# Antibody substitutions against a bacterial DNA polymerase beta domain-containing protein

Target (residues unprefixed): MQEREVQQHLKTITDTIVREFQPEKIILFGSWAWGTPGPDSDVDLFVIKETTQSTRGVARDIDGALWGRRVPLDILVYTPTGVKRRLDRGDFFVRDVIQKGKVLYERS

Starting antibody Fv (heavy chain H: and light chain L:, each numbered sequentially): VH: EVQLVESGGGLIQPGGSLRLSCAASGFTISEEFMSWVRQAPGKGLEWVSVIVVNGETYYADSVKGRFTISRDNSKNTLYLQMSSLRAEDTAVYYCARIEFRKFDYWGQGTMVTVSS VL: DIQMTQSPFTLSASVGDRVTITCRASQSDTDLLNWYQQKPGKAPKLLIYAVNKLQSGVPSRFSGSESGTDFTLTISSLQPEDFATYYCQQHDGNTITFGQGTKVEIK

Modelled complex:
Amino acid sequence: MQEREVQQHLKTITDTIVREFQPEKIILFGSWAWGTPGPDSDVDLFVIKETTQSTRGVARDIDGALWGRRVPLDILVYTPTGVKRRLDRGDFFVRDVIQKGKVLYERS
Amino acid sequence: EVQLVESGGGLIQPGGSLRLSCAASGFTISEEFMSWVRQAPGKGLEWVSVIVVNGETYYADSVKGRFTISRDNSKNTLYLQMSSLRAEDTAVYYCARIEFRKFDYWGQGTMVTVSS
Amino acid sequence: DIQMTQSPFTLSASVGDRVTITCRASQSDTDLLNWYQQKPGKAPKLLIYAVNKLQSGVPSRFSGSESGTDFTLTISSLQPEDFATYYCQQHDGNTITFGQGTKVEIK
């Protein structure tokens, strides 16, 4: 998939997530954020959302709301408290996403 | 196509040193988390080390201070420098890529035997 | 640290059986759990990631689920190529942890 098409899909995906789920923040990570994406590279999204529901359930719901997309997509959902807890435990994956990921959306 | 090929395994005496290599193709190793995972004969999988995109390194307690993970981006190659080797380090060592918290590609493994 | 207790260690089954393998986490604040298959003399192969997502190319007879701190891999109808050892795996802070493994053998 060409880079211009992926950027257009990212805008649509971001707008849909914001409209329907009202997250605190959406961060793009992986090869599309900091690398050289190939034609089959996944679009990796880290979604920070305040919720009392299961974050895995929220991730499933976001994926379902984006059904029919033309790009491979993987979604992680963390609460703000969950992010803090992971960072406090030295989670190097969460740290790398926060430090090197591209913020697509942040609630003002 | 993604491929990972380990090399450098062999027989070494306790206290010795050995460097494992993992040649990667089909992707750029500096853009992914890269890891070593080992498996002692007849035993389960044990995570050894990871190097993350920003270059930071992390180790299992059992190898900390003795093993060093590194990469040479110009050769697209991951390394594991092992020193002060012990009998319990005897294992097949796998090179693996981590994406989205999952080990999605693995090499075939290289055997390290630490024995007198 | 989160400990992963995998059960059973060994399971005997026949082709066509429904097979269930469990990983129990020591704490409810677990991260996403993954499942791998390993055949003798081969590297592990990713089957399931993020608890219940199938990796590309993995047959739909494999599924994953969770309940509390219990995570389950299910093979709905065991096939001859499914006799293998299965591992769960999780990211635990600044370390990564595998379960001890479950060997699925022919009954």

All structures and outcomes here are computer predictions, not measurements.

## Variant 1: H: phenylalanine 33 to arginine, L: tyrosine 49 to arginine, L: valine 51 to tryptophan

In the starting design, our first reference, H:Phe33 (CDR-H1) lies against the target's helical Phe92, Phe93 and Asp96. Framework L:Tyr49 hydrogen-bonds to Asp74, and L:Val51 (CDR-L2) touches Arg56. How do the replacements fare?

Result: Predicted affinity falls. H:Arg33 pairs with Asp96 but leaves Phe93, L:Arg49 pairs with Asp42 and Asp74, and L:Trp51 still touches Arg56. The salt bridges may not repay lost aromatic packing and the hydrogen bonds H:Glu31 gives up.

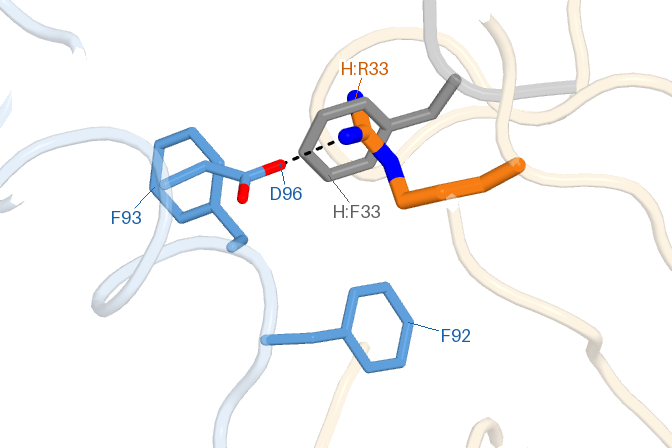
H: phenylalanine 33 to arginine beside Phe92, Phe93 and Asp96, with the old side chain gray, the new orange and target residues blue. Each close-up shows one of several predicted models, with close polar atoms joined by dashes; the discussion ignores those that don't recur across predictions.

## Variant 2: H: asparagine 54 to serine, L: histidine 91 to glutamine

H:Asn54 (CDR-H2) hydrogen-bonds to Asp96. L:His91 (CDR-L3) contacts Phe92 and Phe93, and its backbone bonds to Arg86. What does this polar exchange do?

Result: It is predicted to strengthen binding and becomes the reference. H:Ser54 bonds to Asp96 through both backbone and side chain, while L:Gln91 keeps Phe92 and bonds to Asp91. Both plausibly suit these carboxylates as hydrogen-bond donors.

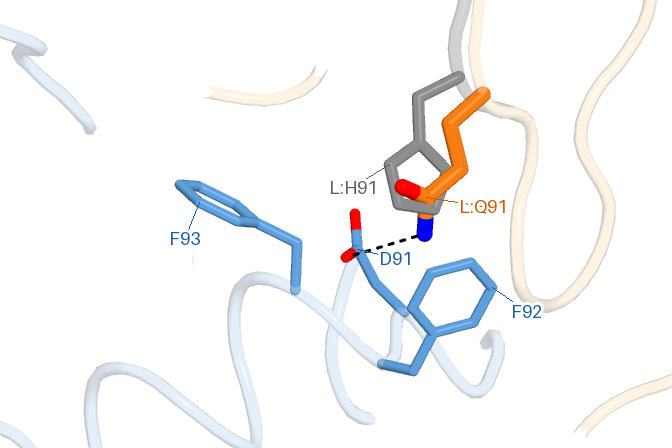
L: histidine 91 to glutamine near Asp91, Phe92 and Phe93.

## Variant 3: H: glutamate 99 to arginine, L: threonine 30 to aspartate, L: aspartate 92 to tyrosine

H:Glu99 (CDR-H3) sits near the like-charged Asp44. L:Thr30 (CDR-L1) bonds to Arg56 through its backbone, and L:Asp92 pairs with Arg89. What follows from rearranging the charges?

Result: Computed binding goes up, and all three carry forward. H:Arg99 finds no stable partner and L:Asp30 only grazes Arg86. L:Tyr92 lies against Arg89 and hydrogen-bonds to it, while L:Asp29 regains a salt bridge there. Relieving repulsion near Asp44 may contribute.

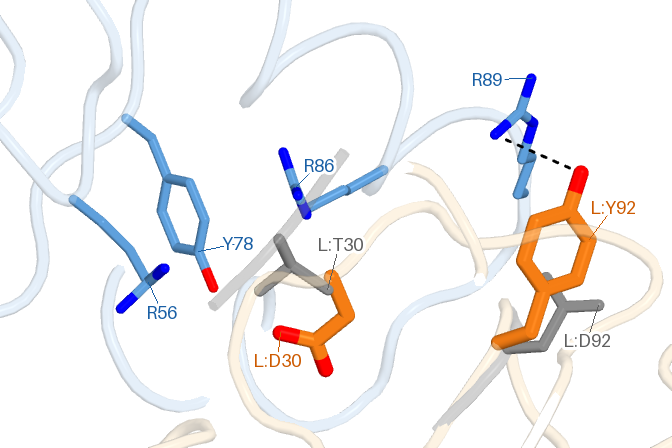
L: threonine 30 to aspartate and L: aspartate 92 to tyrosine, with Arg56, Arg86 and Arg89.

## Variant 4: H: phenylalanine 33 to leucine, H: valine 50 to leucine

Both residues touch Phe92, and H:Phe33 also reaches Phe93 and Asp96. How do two leucines compare?

Result: The variant ranks far worse. Both contact only Phe92, and H:Ser54 loses a bond to Asp96. Leucine may be unable to cover the surface the flat ring does, though crowding at H:50 could also matter.

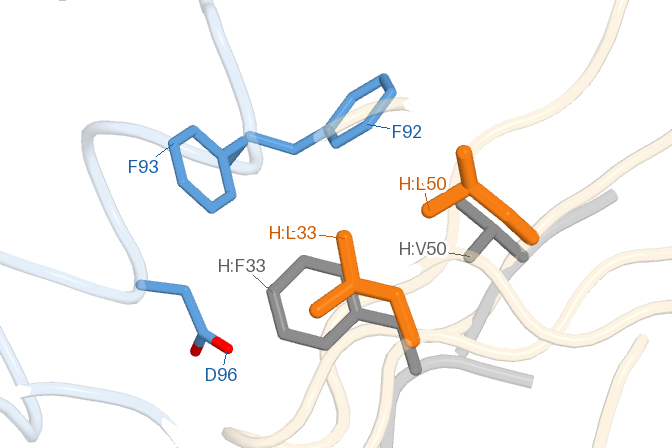
H: phenylalanine 33 to leucine and H: valine 50 to leucine, facing Phe92, Phe93 and Asp96.

## Variant 5: H: phenylalanine 33 to lysine, H: valine 53 to arginine, H: phenylalanine 100 to arginine

Like H:Phe33, H:Val53 meets Asp96, and it also touches Trp34. H:Phe100 (CDR-H3) rests on Phe29 and the strand residues Asp44, Asp74, Ile75 and Leu76. What do positive charges do near these acids?

Result: Predicted affinity falls sharply. H:Lys33 and H:Arg53 pair with Asp96, and H:Arg100 with Asp44. However, H:33 loses Phe93, H:100 loses Ile75 and Leu76, and H:Arg53 approaches Lys100. Nonpolar packing seems to outweigh charge pairing here.

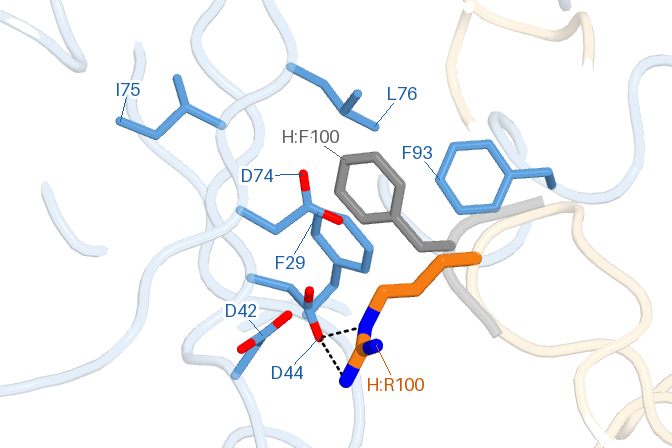
H: phenylalanine 100 to arginine among Phe29, Asp44, Asp74 and Leu76.

## Variant 6: H: phenylalanine 100 to leucine, L: aspartate 29 to phenylalanine

H:Phe100 covers the strands, while L:Asp29 pairs with the helical Arg85 and Arg89. What happens with these hydrophobic replacements?

Result: The pair is computed to be unfavorable. H:Leu100 no longer reaches Ile75 or Leu76, and L:Phe29 keeps only a backbone bond to Arg86. Either reduced packing or the missing salt bridges could be responsible.

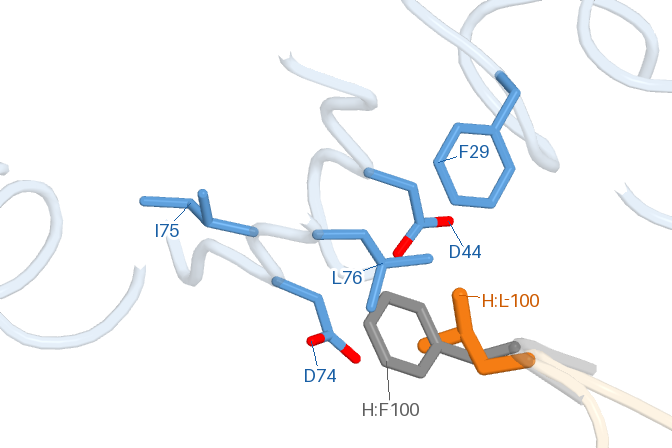
H: phenylalanine 100 to leucine, with Phe29, Ile75 and Leu76.

## Variant 7: H: tyrosine 58 to asparagine, H: arginine 101 to lysine

H:Tyr58 touches Phe92 and bonds to Arg95. H:Arg101 bonds to Tyr78, touches Phe93 and pairs with Asp91, but lies near Arg86. How do smaller side chains perform?

Result: Predicted affinity rises, making this the reference. H:Asn58 keeps only Phe92. H:Lys101 keeps Tyr78 and Phe93, dropping both the salt bridge and the close approach to Arg86. Reduced repulsion may help, as may new contacts from H:Phe33 to Trp34, L:Asp29 to Arg86 and L:Asp30 to Thr55.

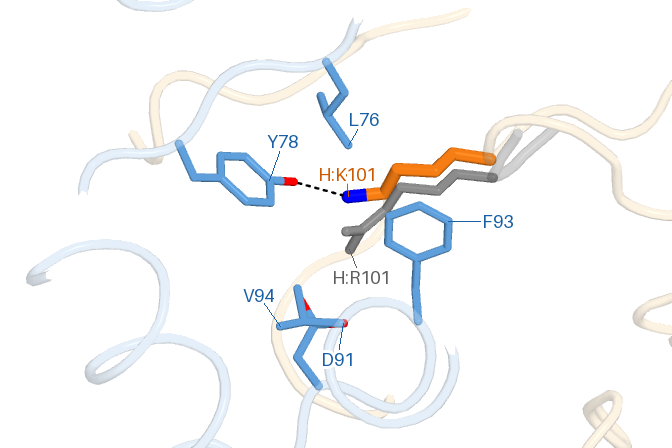
H: arginine 101 to lysine near Tyr78, Asp91 and Phe93.

## Variant 8: H: glutamate 56 to asparagine, H: phenylalanine 100 to histidine, L: aspartate 29 to glutamate

H:Glu56 pairs with Arg95, H:Phe100 spans the strands, and L:Asp29 now engages Arg85, Arg86 and Arg89. What is the combined effect?

Result: Computed binding goes down. H:His100 bonds to Asp44 and Asp74 but leaves Ile75 and Leu76. H:Asn56 loses its salt bridge, and the longer L:Glu29 pairs only with Arg89 while nearing Asp91. Any of these could contribute.

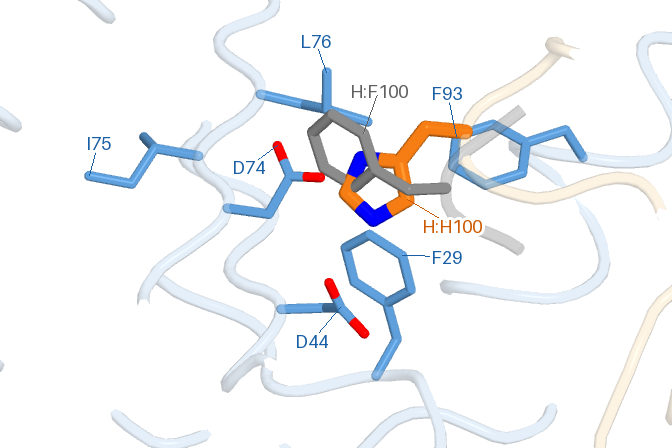
H: phenylalanine 100 to histidine beside Asp44, Asp74 and Leu76.

## Variant 9: L: aspartate 30 to glycine, L: glycine 93 to proline

L:Asp30 bonds to Thr55 and pairs with Arg56, whereas L:Gly93 merely brushes residues 89 to 92. How does shifting flexibility between the loops play out?

Result: Predicted affinity is about unchanged, and the reference stays. L:Gly30 gives up those bonds, while L:Pro93 settles against Arg89 and Asp91. The effects may cancel, or both may be small.

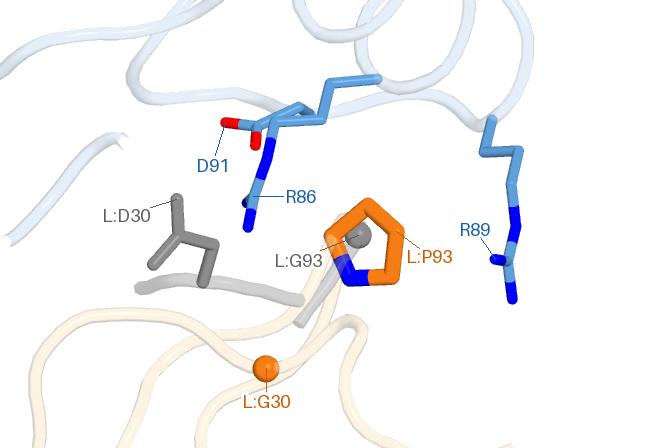
L: aspartate 30 to glycine and L: glycine 93 to proline near Arg86, Arg89 and Asp91, with the old binder overlaid on the new pose.

## Variant 10: H: phenylalanine 33 to tyrosine, L: tyrosine 49 to valine

H:Phe33 now contacts Trp34, Phe93 and Asp96, and L:Tyr49 both touches and bonds to Asp74. What if one site gains a hydroxyl and the other loses its ring?

Result: This is predicted to weaken binding. H:Tyr33 bonds to Asp96 and trades Trp34 for Phe92, while H:Val52 and H:Val53 lose Asp96 contacts. L:Val49, probably too short for Asp74, makes no lasting contact. Either site could carry the cost.

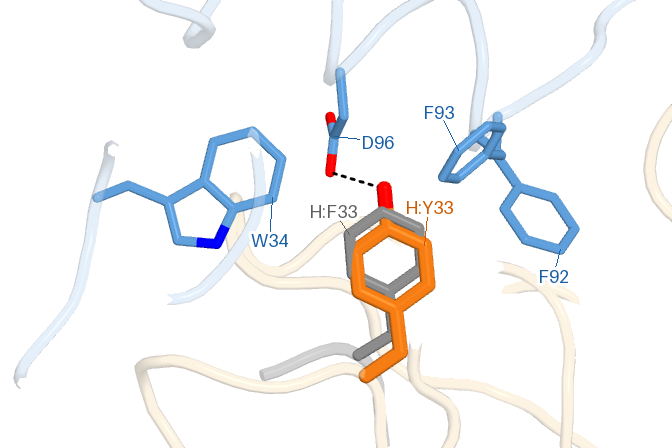
H: phenylalanine 33 to tyrosine amid Trp34, Phe92, Phe93 and Asp96.

## Variant 11: H: lysine 101 to tryptophan, L: leucine 32 to phenylalanine

H:Lys101 bonds to Tyr78 and touches Phe93, while L:Leu32 contacts Arg56 and Leu76. How do aromatic rings fare here?

Result: They are computed to be strongly unfavorable together. H:Trp101 meets Asp91, Phe92 and Phe93 but loses Tyr78, which becomes L:Phe32's only partner. H:Glu31 and H:Phe33 lose Trp34 contacts, suggesting that the bulk shifts the interface.

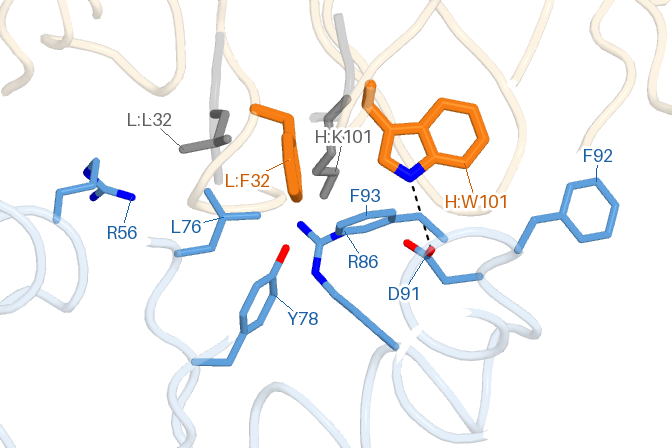
H: lysine 101 to tryptophan and L: leucine 32 to phenylalanine, with Arg56, Leu76, Tyr78 and Phe93.

## Variant 12: L: leucine 32 to tyrosine, L: tyrosine 49 to asparagine

L:Leu32 rests on Arg56 and Leu76, and L:Tyr49 holds Asp74. Does it matter where the tyrosine sits?

Result: The variant ranks worse. L:Tyr32 keeps both of leucine's partners, but L:Asn49 has none. As with valine, failing to reach Asp74 is a plausible cause, although L:32 again changes size.

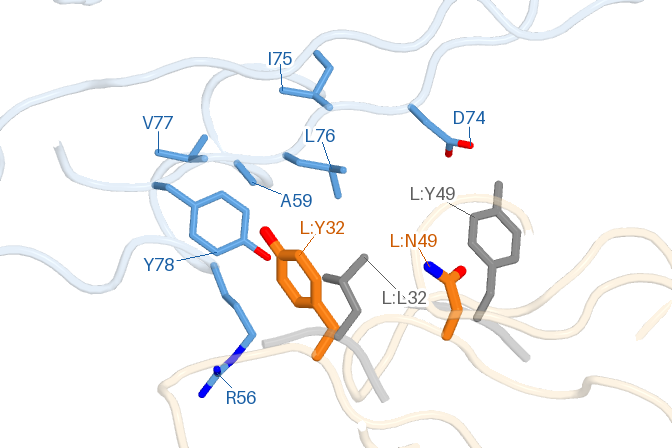
L: leucine 32 to tyrosine and L: tyrosine 49 to asparagine near Arg56, Asp74 and Leu76.

## Variant 13: H: phenylalanine 100 to histidine, H: lysine 101 to methionine

H:Phe100 reaches Ile75 and Leu76, and its neighbor H:Lys101 bonds to Tyr78. What if the first becomes polar and the second nonpolar?

Result: Predicted affinity falls. H:His100 again exchanges those contacts for bonds to Asp44 and Asp74, apparently a poor trade. H:Met101 keeps Phe93 but loses the Tyr78 bond, which may add to the cost.

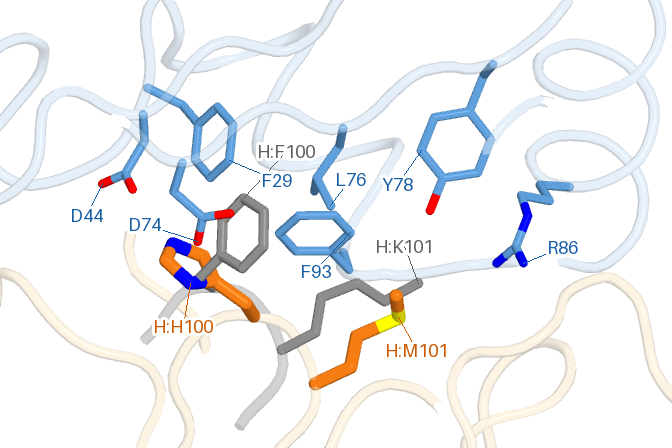
H: phenylalanine 100 to histidine and H: lysine 101 to methionine, with Asp44, Asp74, Tyr78 and Phe93.

## Variant 14: H: phenylalanine 100 to tyrosine, L: glutamine 91 to tryptophan

H:Phe100 sits against Phe29 and the strands, while L:Gln91 bonds to Asp91 and touches Phe92. What does enlarging both do?

Result: Computed binding drops steeply. H:Tyr100 touches only Leu76 and Phe93, and L:Trp91 scarcely meets Asp91. H:Phe33 and H:Val53 also lose Trp34, so one or both substitutions may disturb the overall fit.

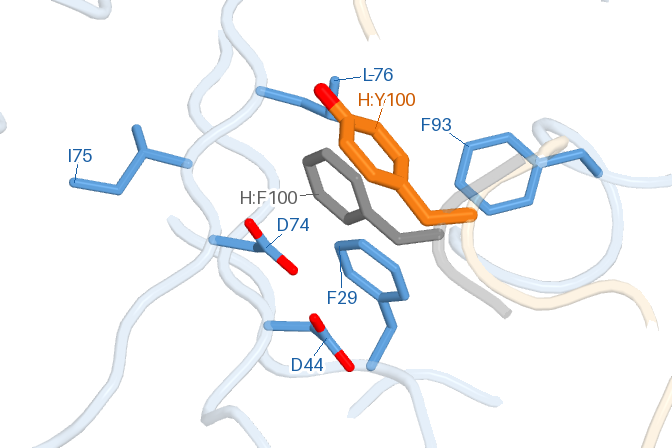
H: phenylalanine 100 to tyrosine, with Phe29, Leu76 and Phe93.

## Variant 15: H: asparagine 58 to threonine, L: leucine 32 to proline, L: tyrosine 92 to proline

H:Asn58 touches Phe92, L:Leu32 touches Arg56 and Leu76, and L:Tyr92 bonds to Arg89. How does the interface respond to a threonine and two prolines?

Result: The variant ranks about level and is not adopted. H:Thr58 keeps Phe92 and L:Pro32 keeps Leu76, but L:Pro92 largely releases Arg89. The contacts do not clearly explain this tolerance.

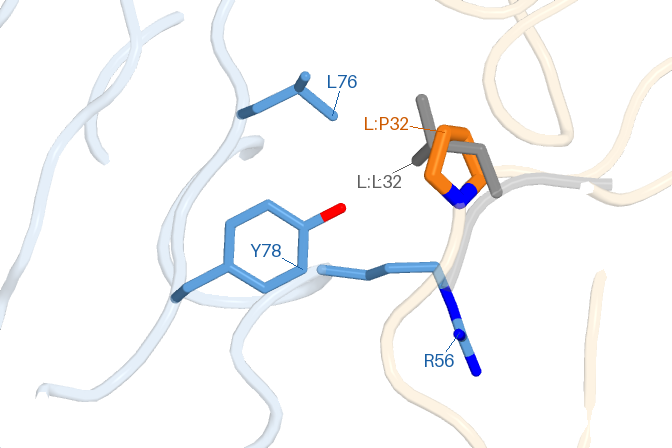
L: leucine 32 to proline beside Arg56, Leu76 and Tyr78.

## Variant 16: L: tyrosine 49 to arginine, L: glycine 93 to phenylalanine

L:Tyr49 bonds to Asp74, and L:Gly93 makes only glancing contact. What comes of adding a charge and a ring?

Result: Computed binding holds roughly steady, so the reference remains. L:Arg49 pairs with Asp74, perhaps standing in for tyrosine. L:Phe93 lies against Arg85, Arg86 and Arg89, but L:Asp29 loses its Arg89 salt bridge, possibly offsetting any gain.

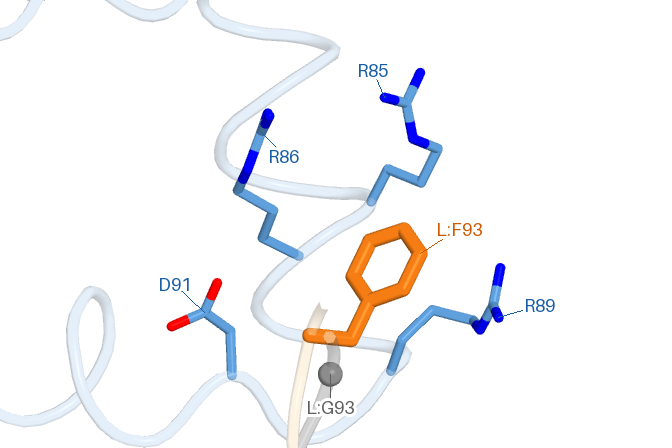
L: glycine 93 to phenylalanine near Arg85, Arg86 and Arg89.

## The final design

Variant 7 is the overall best, carrying the substitutions of variants 2, 3 and 7. It ranks far better than the start, and its interface is predicted with confidence.

Final sequence: VH: EVQLVESGGGLIQPGGSLRLSCAASGFTISEEFMSWVRQAPGKGLEWVSVIVVSGETNYADSVKGRFTISRDNSKNTLYLQMSSLRAEDTAVYYCARIRFKKFDYWGQGTMVTVSS VL: DIQMTQSPFTLSASVGDRVTITCRASQSDDDLLNWYQQKPGKAPKLLIYAVNKLQSGVPSRFSGSESGTDFTLTISSLQPEDFATYYCQQQYGNTITFGQGTKVEIK

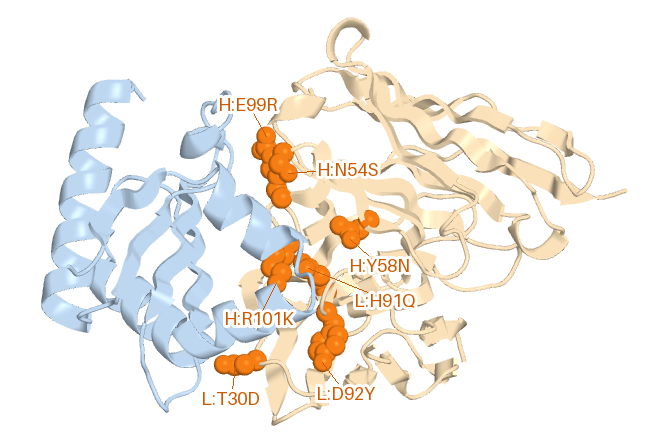
The final complex, with the target pale blue, the binder pale orange and side chains that differ from the start as orange spheres.

## What the predictions favor

Substitutions always come in groups here, so preferences at single positions are inferences.

The predictions favor phenylalanine at H:33, against Trp34, Phe93 and Asp96, and at H:100, against Phe29 and the strands. Every variant replacing either ranks worse, even with new salt bridges or hydrogen bonds.

Around these rings, they favor modest hydrogen-bond donors: serine at H:54 for Asp96, glutamine at L:91 for Asp91 and lysine at H:101 for Tyr78. L:49 appears to need enough reach for Asp74, from tyrosine or possibly arginine. Aspartate at L:29 suits the cluster of Arg85, Arg86 and Arg89, while L:30, L:92 and L:93 seem more tolerant.

The predictions argue against an acid at H:99 near Asp44, against bulky aromatics at L:32, L:91 and H:101, and against giving up nonpolar packing to gain a charge pair.